Engineer: The target is an archaeal DUF2190 family protein, or possibly one domain of it.

Target sequence: MPNRTIVLKGTGIRKERVGLGAITPGELVSINSSDQYIRHAVAQGNARKIFVVEDDLQGNDIDDDYITLNQVQANVMHSGEEVYAWLAILENVAIGAALVSAGNGQLQAYVAPVSAEGSPLYTETHDSNVIVAYALEAVDLSTSGTAKSRIEVEIA

Starting minibinder: SPPPLSKAEMKRLQEFLDNVSHIMRKIERAGDSQKGQRLKEVLRQLIENSPEDQRLLQRHQEYMRSQ

Modelled complex:
Amino acid sequence: MPNRTIVLKGTGIRKERVGLGAITPGELVSINSSDQYIRHAVAQGNARKIFVVEDDLQGNDIDDDYITLNQVQANVMHSGEEVYAWLAILENVAIGAALVSAGNGQLQAYVAPVSAEGSPLYTETHDSNVIVAYALEAVDLSTSGTAKSRIEVEIA
Amino acid sequence: SPPPLSKAEMKRLQEFLDNVSHIMRKIERAGDSQKGQRLKEVLRQLIENSPEDQRLLQRHQEYMRSQ
């Protein structure tokens, strides 16, 4: 049976804020200087684990978007909780893959740059806040064009 | 002055721009590799096959300039 909720395991902390731009349940958001939700905008940047959830009080499901200036329902998730998050196009992730922000509210595989000195430890020591979650299932969109999919993840 | 894009048109434009930006970042990471060359072709094809999204972008930009 396909998932019909964004929070799969755990409760998180529900916090409602006005959103800017179109926001879809399962997207990763940050809070701007006006205390509003925006989609997380920096690929592989620092991220709090805040995921937009369906507006079930309005009778909406995970496929019903919020439009700009709607009151957006989101949960601050705890480590170990499970979320049905968006995976960006062309991503190919295996179970256990570390996932970071793709810079558009979706997740992408963490890619550690490898210097000429072969030093992946530098990227692994950057900032633990860049890893958002770990994949709980394998999803391969590498040959699917612009198709995207949600993916079950465990919050880091 | 041109009207703003509808809710559906804005969502379509947002998705197009998201895809372009994501592919561009993948190209940057892949460098001059064979994977990078394939990704450049994917991006070219996406843009060339998206005339309506390009029109939406132009309409949105014109609206923003008119404010």

None of these binders has been made or tested, so all structures and binding effects are predictions.

The first candidate is L46D. What happens when the binder's L46, in helix 2, gives up its faint contact with target T146?

Analyst: Predicted affinity is far lower, and the model cannot place the binder reliably. So faint a contact hardly explains that. The leucine may also help hold the binder's helices together, a job that suits a charged aspartate poorly.

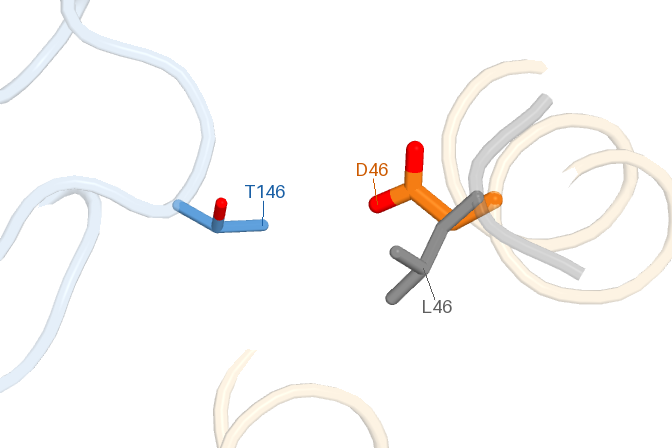
L46D is shown with target T146, with the old side chain in gray, the new one in orange and target residues in blue. In every panel, a dashed line is a polar contact in that particular model; the text counts only contacts that most of the models share.

Engineer: How about E15M? The binder's E15, in helix 1, only grazes target K148.

Analyst: Computed binding goes down sharply, with no dependable structure for the complex. Methionine removes a negative charge near a lysine, so the attraction may matter more than the light contact suggests.

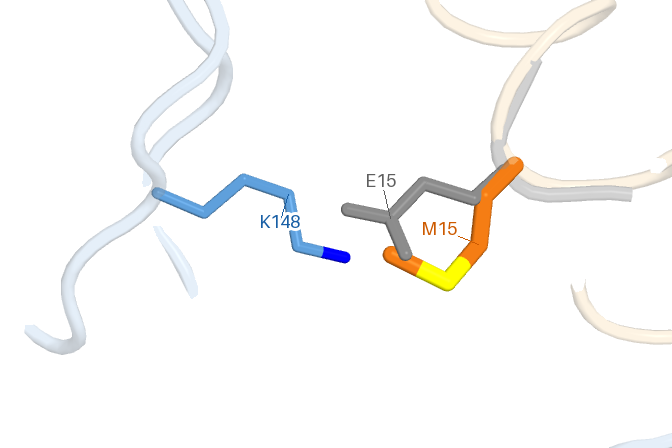
E15M is shown beside target K148.

Engineer: K11 in the binder's helix 1 lies against target D65 and forms a salt bridge with it. What does K11N do?

Analyst: It is expected to hurt, and the binder's placement becomes uncertain. Asparagine is shorter and neutral, so it cannot keep the salt bridge, which is the likely cost.

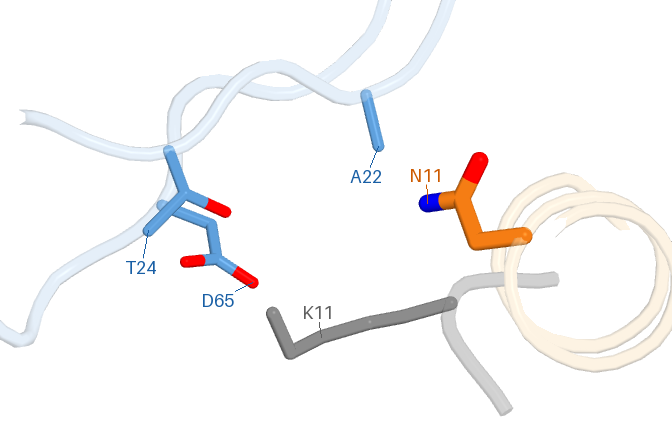
K11N is shown with target A22, T24 and D65.

Engineer: Next is D18V/R29P, both in helix 1. Binder D18 forms a salt bridge with target R39 and touches N104, while binder R29 rests on target V111.

Analyst: The pair comes out far behind in the prediction, without a trustworthy binding arrangement. Valine cannot pair with arginine's charge, and proline tends to disrupt a helix. Either could be responsible.

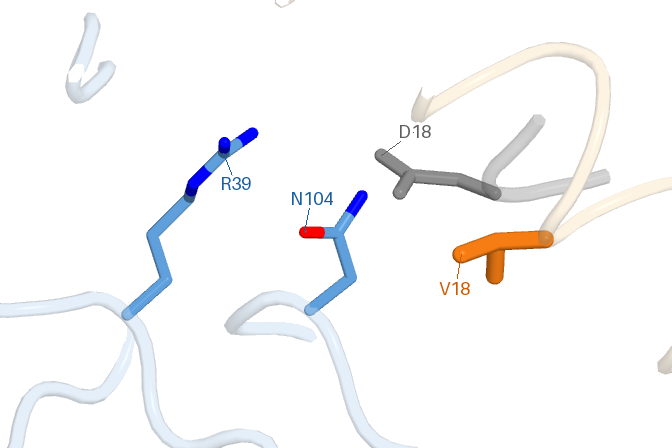
The D18V mutation is shown with target R39 and N104.

Engineer: And D18L alone, at that same contact with target R39 and N104?

Analyst: The predicted effect is strongly negative, and again no clear complex emerges. Changing this position is enough for a large loss. Leucine suits a helix well, so the likelier problem is a hydrophobic group where the target's arginine had an acidic partner.

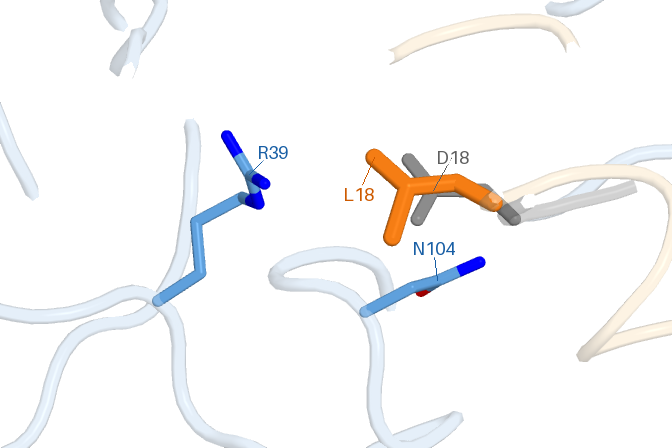
D18L is shown with target R39 and N104.

Engineer: What about D18R/N19S? Besides the aspartate that pairs with target R39, it changes binder N19, which sits against target I89 and T146.

Analyst: Predicted affinity is much lower, and the binder's position is unresolved. Arginine would bring a positive charge toward the target's own arginine, while serine would fill less space than asparagine. This candidate cannot separate the two effects.

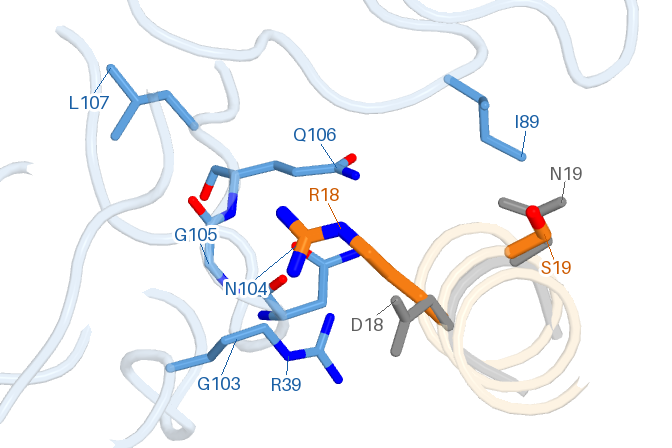
D18R/N19S is shown with target residues including R39, I89 and N104.

Engineer: Further along helix 1 comes R25I/K26R. Binder R25 touches target A43 and hydrogen-bonds to the backbone of A102. Binder K26 touches target L90 and forms a salt bridge with E91.

Analyst: Computed binding goes down, and the model is unsure how the two proteins meet. Isoleucine's side chain cannot make the hydrogen bond, and arginine keeps lysine's charge but changes its shape. Either might contribute.

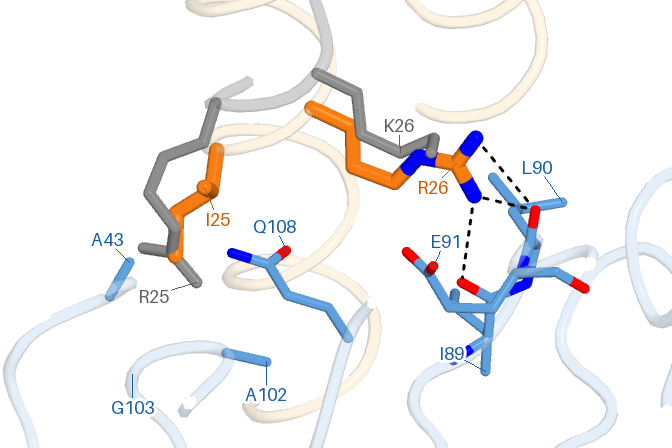
R25I/K26R is shown with target residues including A43, L90, E91 and A102.

Engineer: How does Q14K fare? The binder's Q14, in helix 1, hydrogen-bonds to the backbone of target A22 and leans on R39.

Analyst: Predicted affinity is higher, and this becomes the running best. The lysine lies against target A22 and R39, hydrogen-bonds to T24 and forms a salt bridge with E27. Binder K7 also gains contact with target D65, including a hydrogen bond to its backbone.

There are costs, since K14 is near the positive target R39, and binder D18 is now near the negative target E27. The new polar contacts apparently outweigh these repulsions.

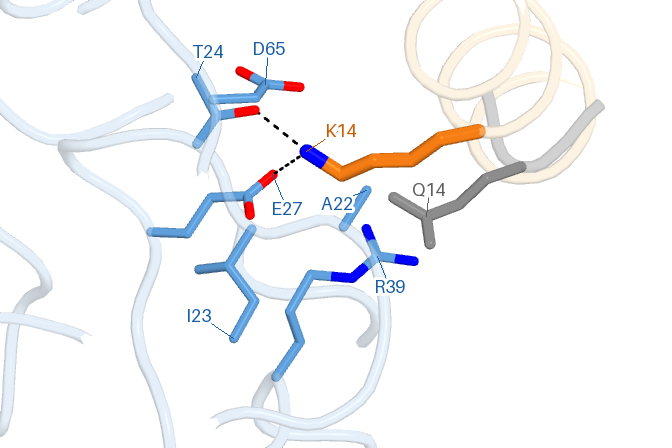
Q14K is shown with target residues including A22, T24, E27 and R39.

Engineer: With Q14K carried forward, what does R29H do to the binder residue that rests on target V111?

Analyst: It comes out ahead in the prediction, so the running best is now Q14K/R29H. Histidine touches V111 just as arginine did, and the contacts don't explain the gain.

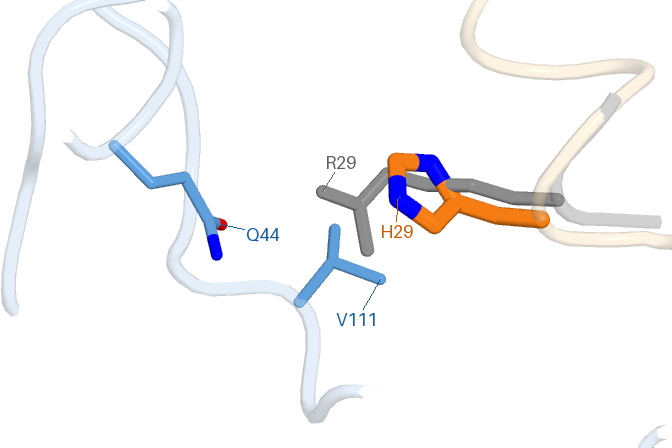
R29H is shown with target Q44 and V111.

Engineer: Then comes E15Y/N19I. Binder E15 brushes target K148, and binder N19 fits against target I89 and T146.

Analyst: This is expected to hurt badly, and it yields no reliable complex. Tyrosine removes the negative charge, as methionine did, and the branched isoleucine may fit poorly in asparagine's place. Neither can be blamed individually.

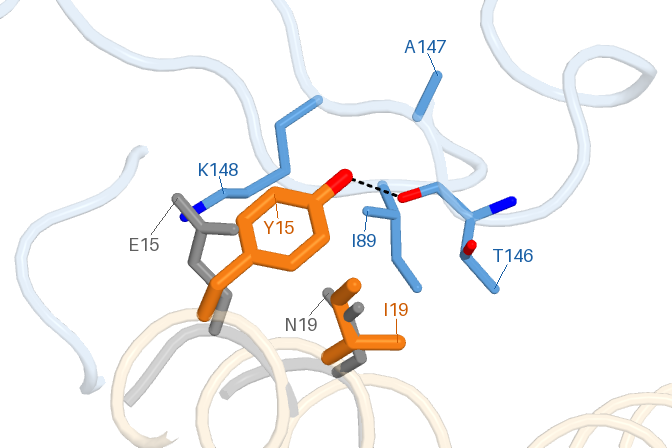
E15Y/N19I is shown with target I89, T146, A147 and K148.

Engineer: What about E15D/L46D? In the running best, binder E15 is just in reach of target K148, and binder L46 lies against target T146.

Analyst: Computed binding drops steeply, with the placement again in doubt. L46D was already very damaging alone, so we cannot tell whether a shorter acid would serve at position 15.

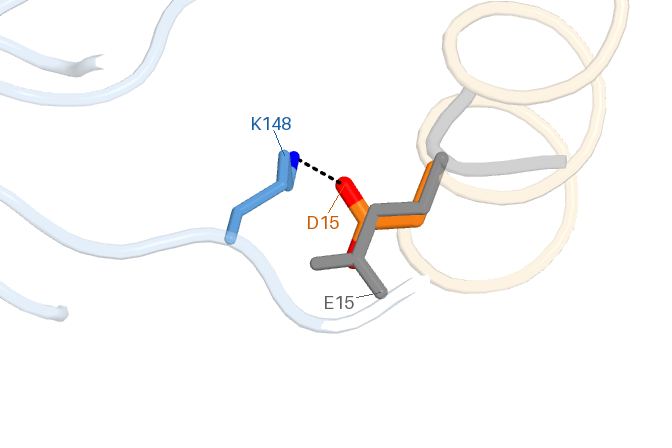
The E15D mutation is shown beside target K148.

Engineer: Next is H22F/R25Y, in helix 1. Binder H22 contacts target A88, I89 and Q108, and hydrogen-bonds to E91 and the I89 backbone. Binder R25 touches target A43 and hydrogen-bonds to the A102 backbone.

Analyst: The predicted effect is positive, and both mutations join Q14K/R29H in the running best. F22 gives up histidine's hydrogen bonds but nestles against target A88, I89, A102 and Q108. Y25 lies on target A43 and Q108 and hydrogen-bonds to Q44 and Q108. Meanwhile, binder K26 loses touch with target L90.

Phenylalanine plausibly suits this largely nonpolar patch, while tyrosine offers both a ring and a hydroxyl to the glutamines nearby. The credit belongs to the pair, since neither appears alone.

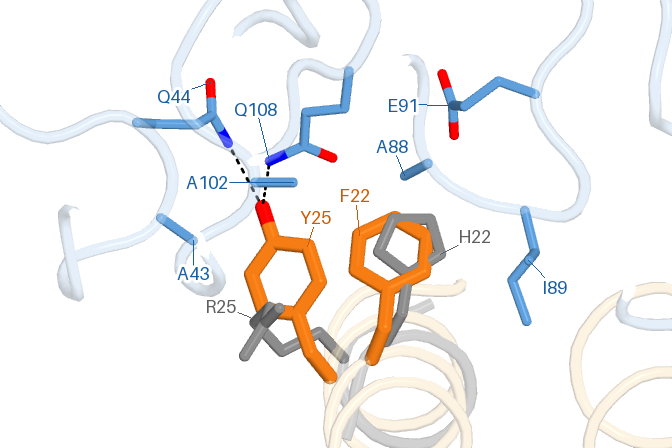
H22F/R25Y is shown with target residues including A43, Q44, A88, I89, A102 and Q108.

Engineer: On that background, how does K7N do? Binder K7, near the start of helix 1, touches target D65 and I67 and hydrogen-bonds to the D65 backbone.

Analyst: It falls behind in the prediction. Asparagine keeps the I67 contact but loses D65, and binder E15 slips off target K148, which it lies against in the running best. Lysine's reach and charge probably suit this acidic target loop better.

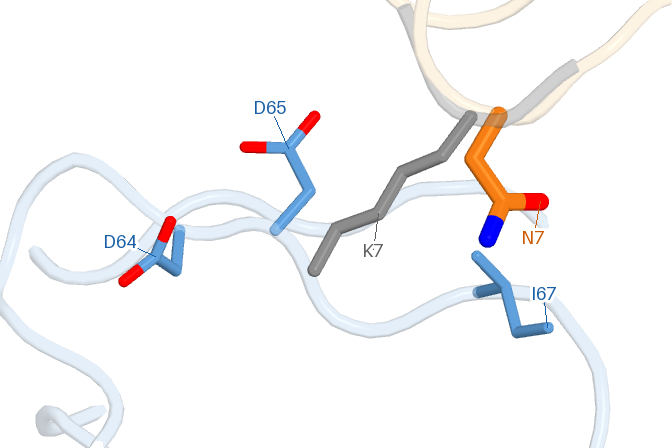
K7N is shown with target D64, D65 and I67.

Engineer: What about N19G, by itself, where the binder's asparagine meets target I89 and T146?

Analyst: Predicted affinity is far lower. Glycine scarcely reaches I89 and loses T146. Removing the side chain probably leaves a gap, and glycine's flexibility may also loosen the helix.

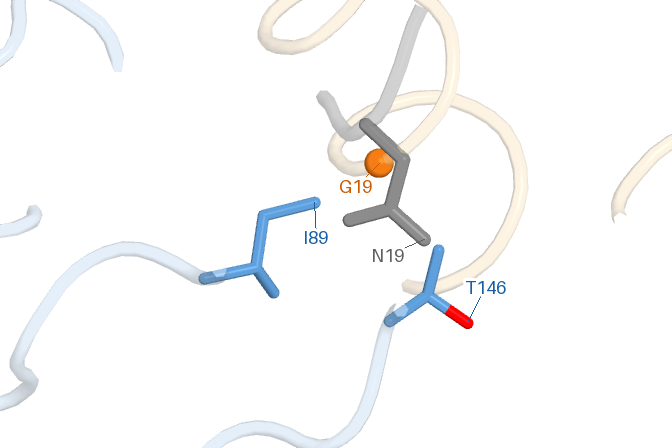
N19G is shown with target I89 and T146.

Engineer: Now consider K7L/K26Y. Binder K7 holds the target's D65 backbone and touches D65 and I67, while binder K26 forms a salt bridge with target E91.

Analyst: The predicted effect is large and negative, with no settled position for the binder. Both mutations remove a positive charge near an acidic target residue. That is a plausible cause, though their shares are unknown.

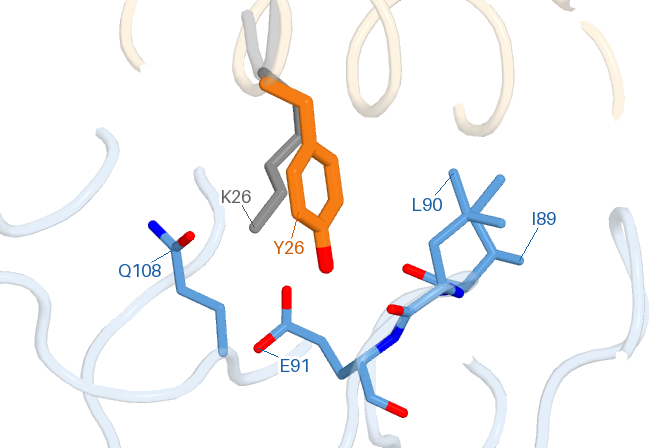
The K26Y mutation is shown with target I89, L90, E91 and Q108.

Engineer: And E15K, with the binder's glutamate currently lying against target K148?

Analyst: Computed binding goes down a long way, and the modelled complex is unreliable. Two lysines would now face each other, so repulsion is a reasonable inference. Neutral methionine also fared very poorly, which suggests that losing the acid is costly in itself.

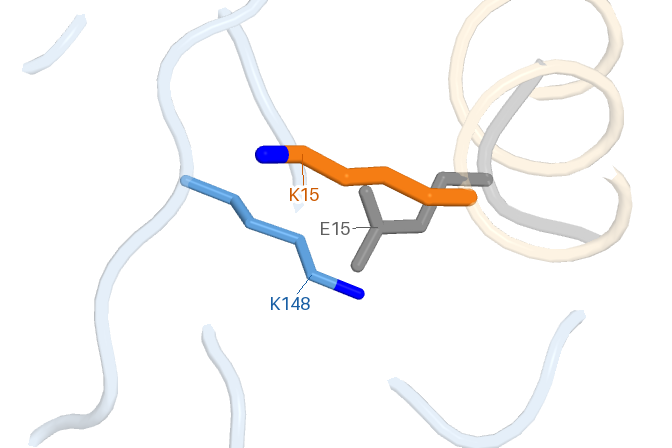
E15K is shown beside target K148.

Engineer: What does K11Y do at the binder's contact and salt bridge with target D65?

Analyst: It is expected to hurt a great deal. Tyrosine still touches D65 but cannot form the salt bridge. Elsewhere, binder E15 loses target K148, and binder Y25 loses its hydrogen bond to target Q44. As with asparagine, the missing charge is a likely cause, and the bulky ring may also shift the helix.

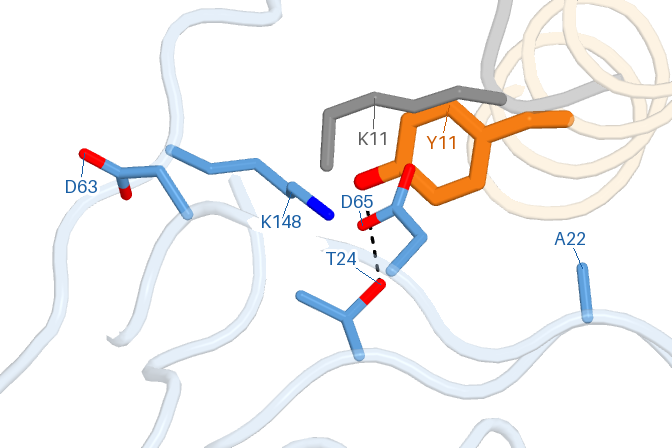
K11Y is shown with target residues including T24, D63, D65 and K148.

Engineer: How about E15P, again replacing the binder residue that lies against target K148?

Analyst: It comes out well behind in the prediction, by a large margin and without a credible docked structure. Proline removes the acid and lacks the backbone hydrogen a helix needs, so it may also distort the binder's main contact surface.

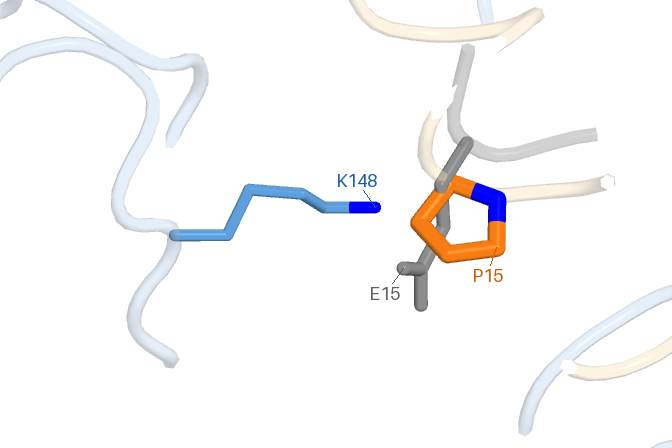
E15P is shown beside target K148.

Engineer: What happens with K11E/L39F? Binder K11 forms its salt bridge with target D65, and binder L39, in helix 2, only skims target L90.

Analyst: Predicted affinity is much lower. F39 makes fuller contact with L90, but E11 places a negative charge against target D65, and binder K7 no longer lies against that residue. The charge reversal is the natural suspect given the other mutations at position 11, although the effect of L39F alone is unknown.

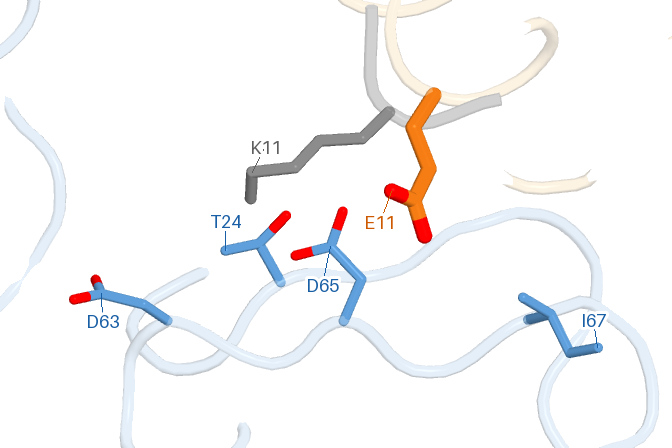
The K11E mutation is shown with target T24, D63, D65 and I67.

Engineer: Which design is the best overall?

Analyst: It is Q14K/H22F/R25Y/R29H, with predicted binding far better than the starting design's and a confidently modelled interface.

Final sequence: SPPPLSKAEMKRLKEFLDNVSFIMYKIEHAGDSQKGQRLKEVLRQLIENSPEDQRLLQRHQEYMRSQ

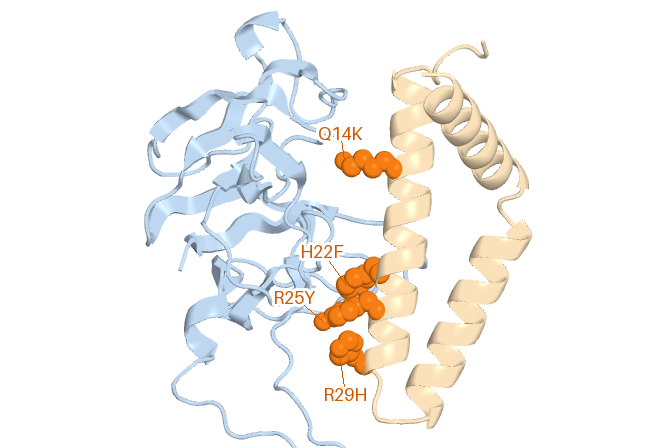
The whole final complex is shown with the target in pale blue, the binder in pale orange and the side chains that differ from the start as orange spheres.

Engineer: So what does this target want from a binder?

Analyst: The predictions favor one helix carrying most of the interface, with charges matched to the target. That means lysine at binder position 7 for the target's D65 backbone, at 11 for the D65 side chain, and at 14 for T24 and E27. It also means glutamate at 15, beside target K148, and aspartate at 18, paired with target R39. Binder K26 pairs with target E91, though it is never changed alone.

For packing, they favor keeping binder N19 against target I89 and T146, and combining F22 on the A88, I89 and A102 patch with Y25 beside Q44 and Q108. Binder I23 also touches target I89 but is never varied, and helix 2 contributes L46 against target T146. Histidine is favored over arginine at 29 for unclear reasons, as it makes no notable contact in the final model.

The predictions argue against removing or reversing the charges at binder positions 11, 15 and 18, shortening K7 to asparagine, putting aspartate at 46, and introducing proline or glycine where they were tried in helix 1. They also advise against treating a light contact as expendable, since changing E15 or L46 carries a large computed cost.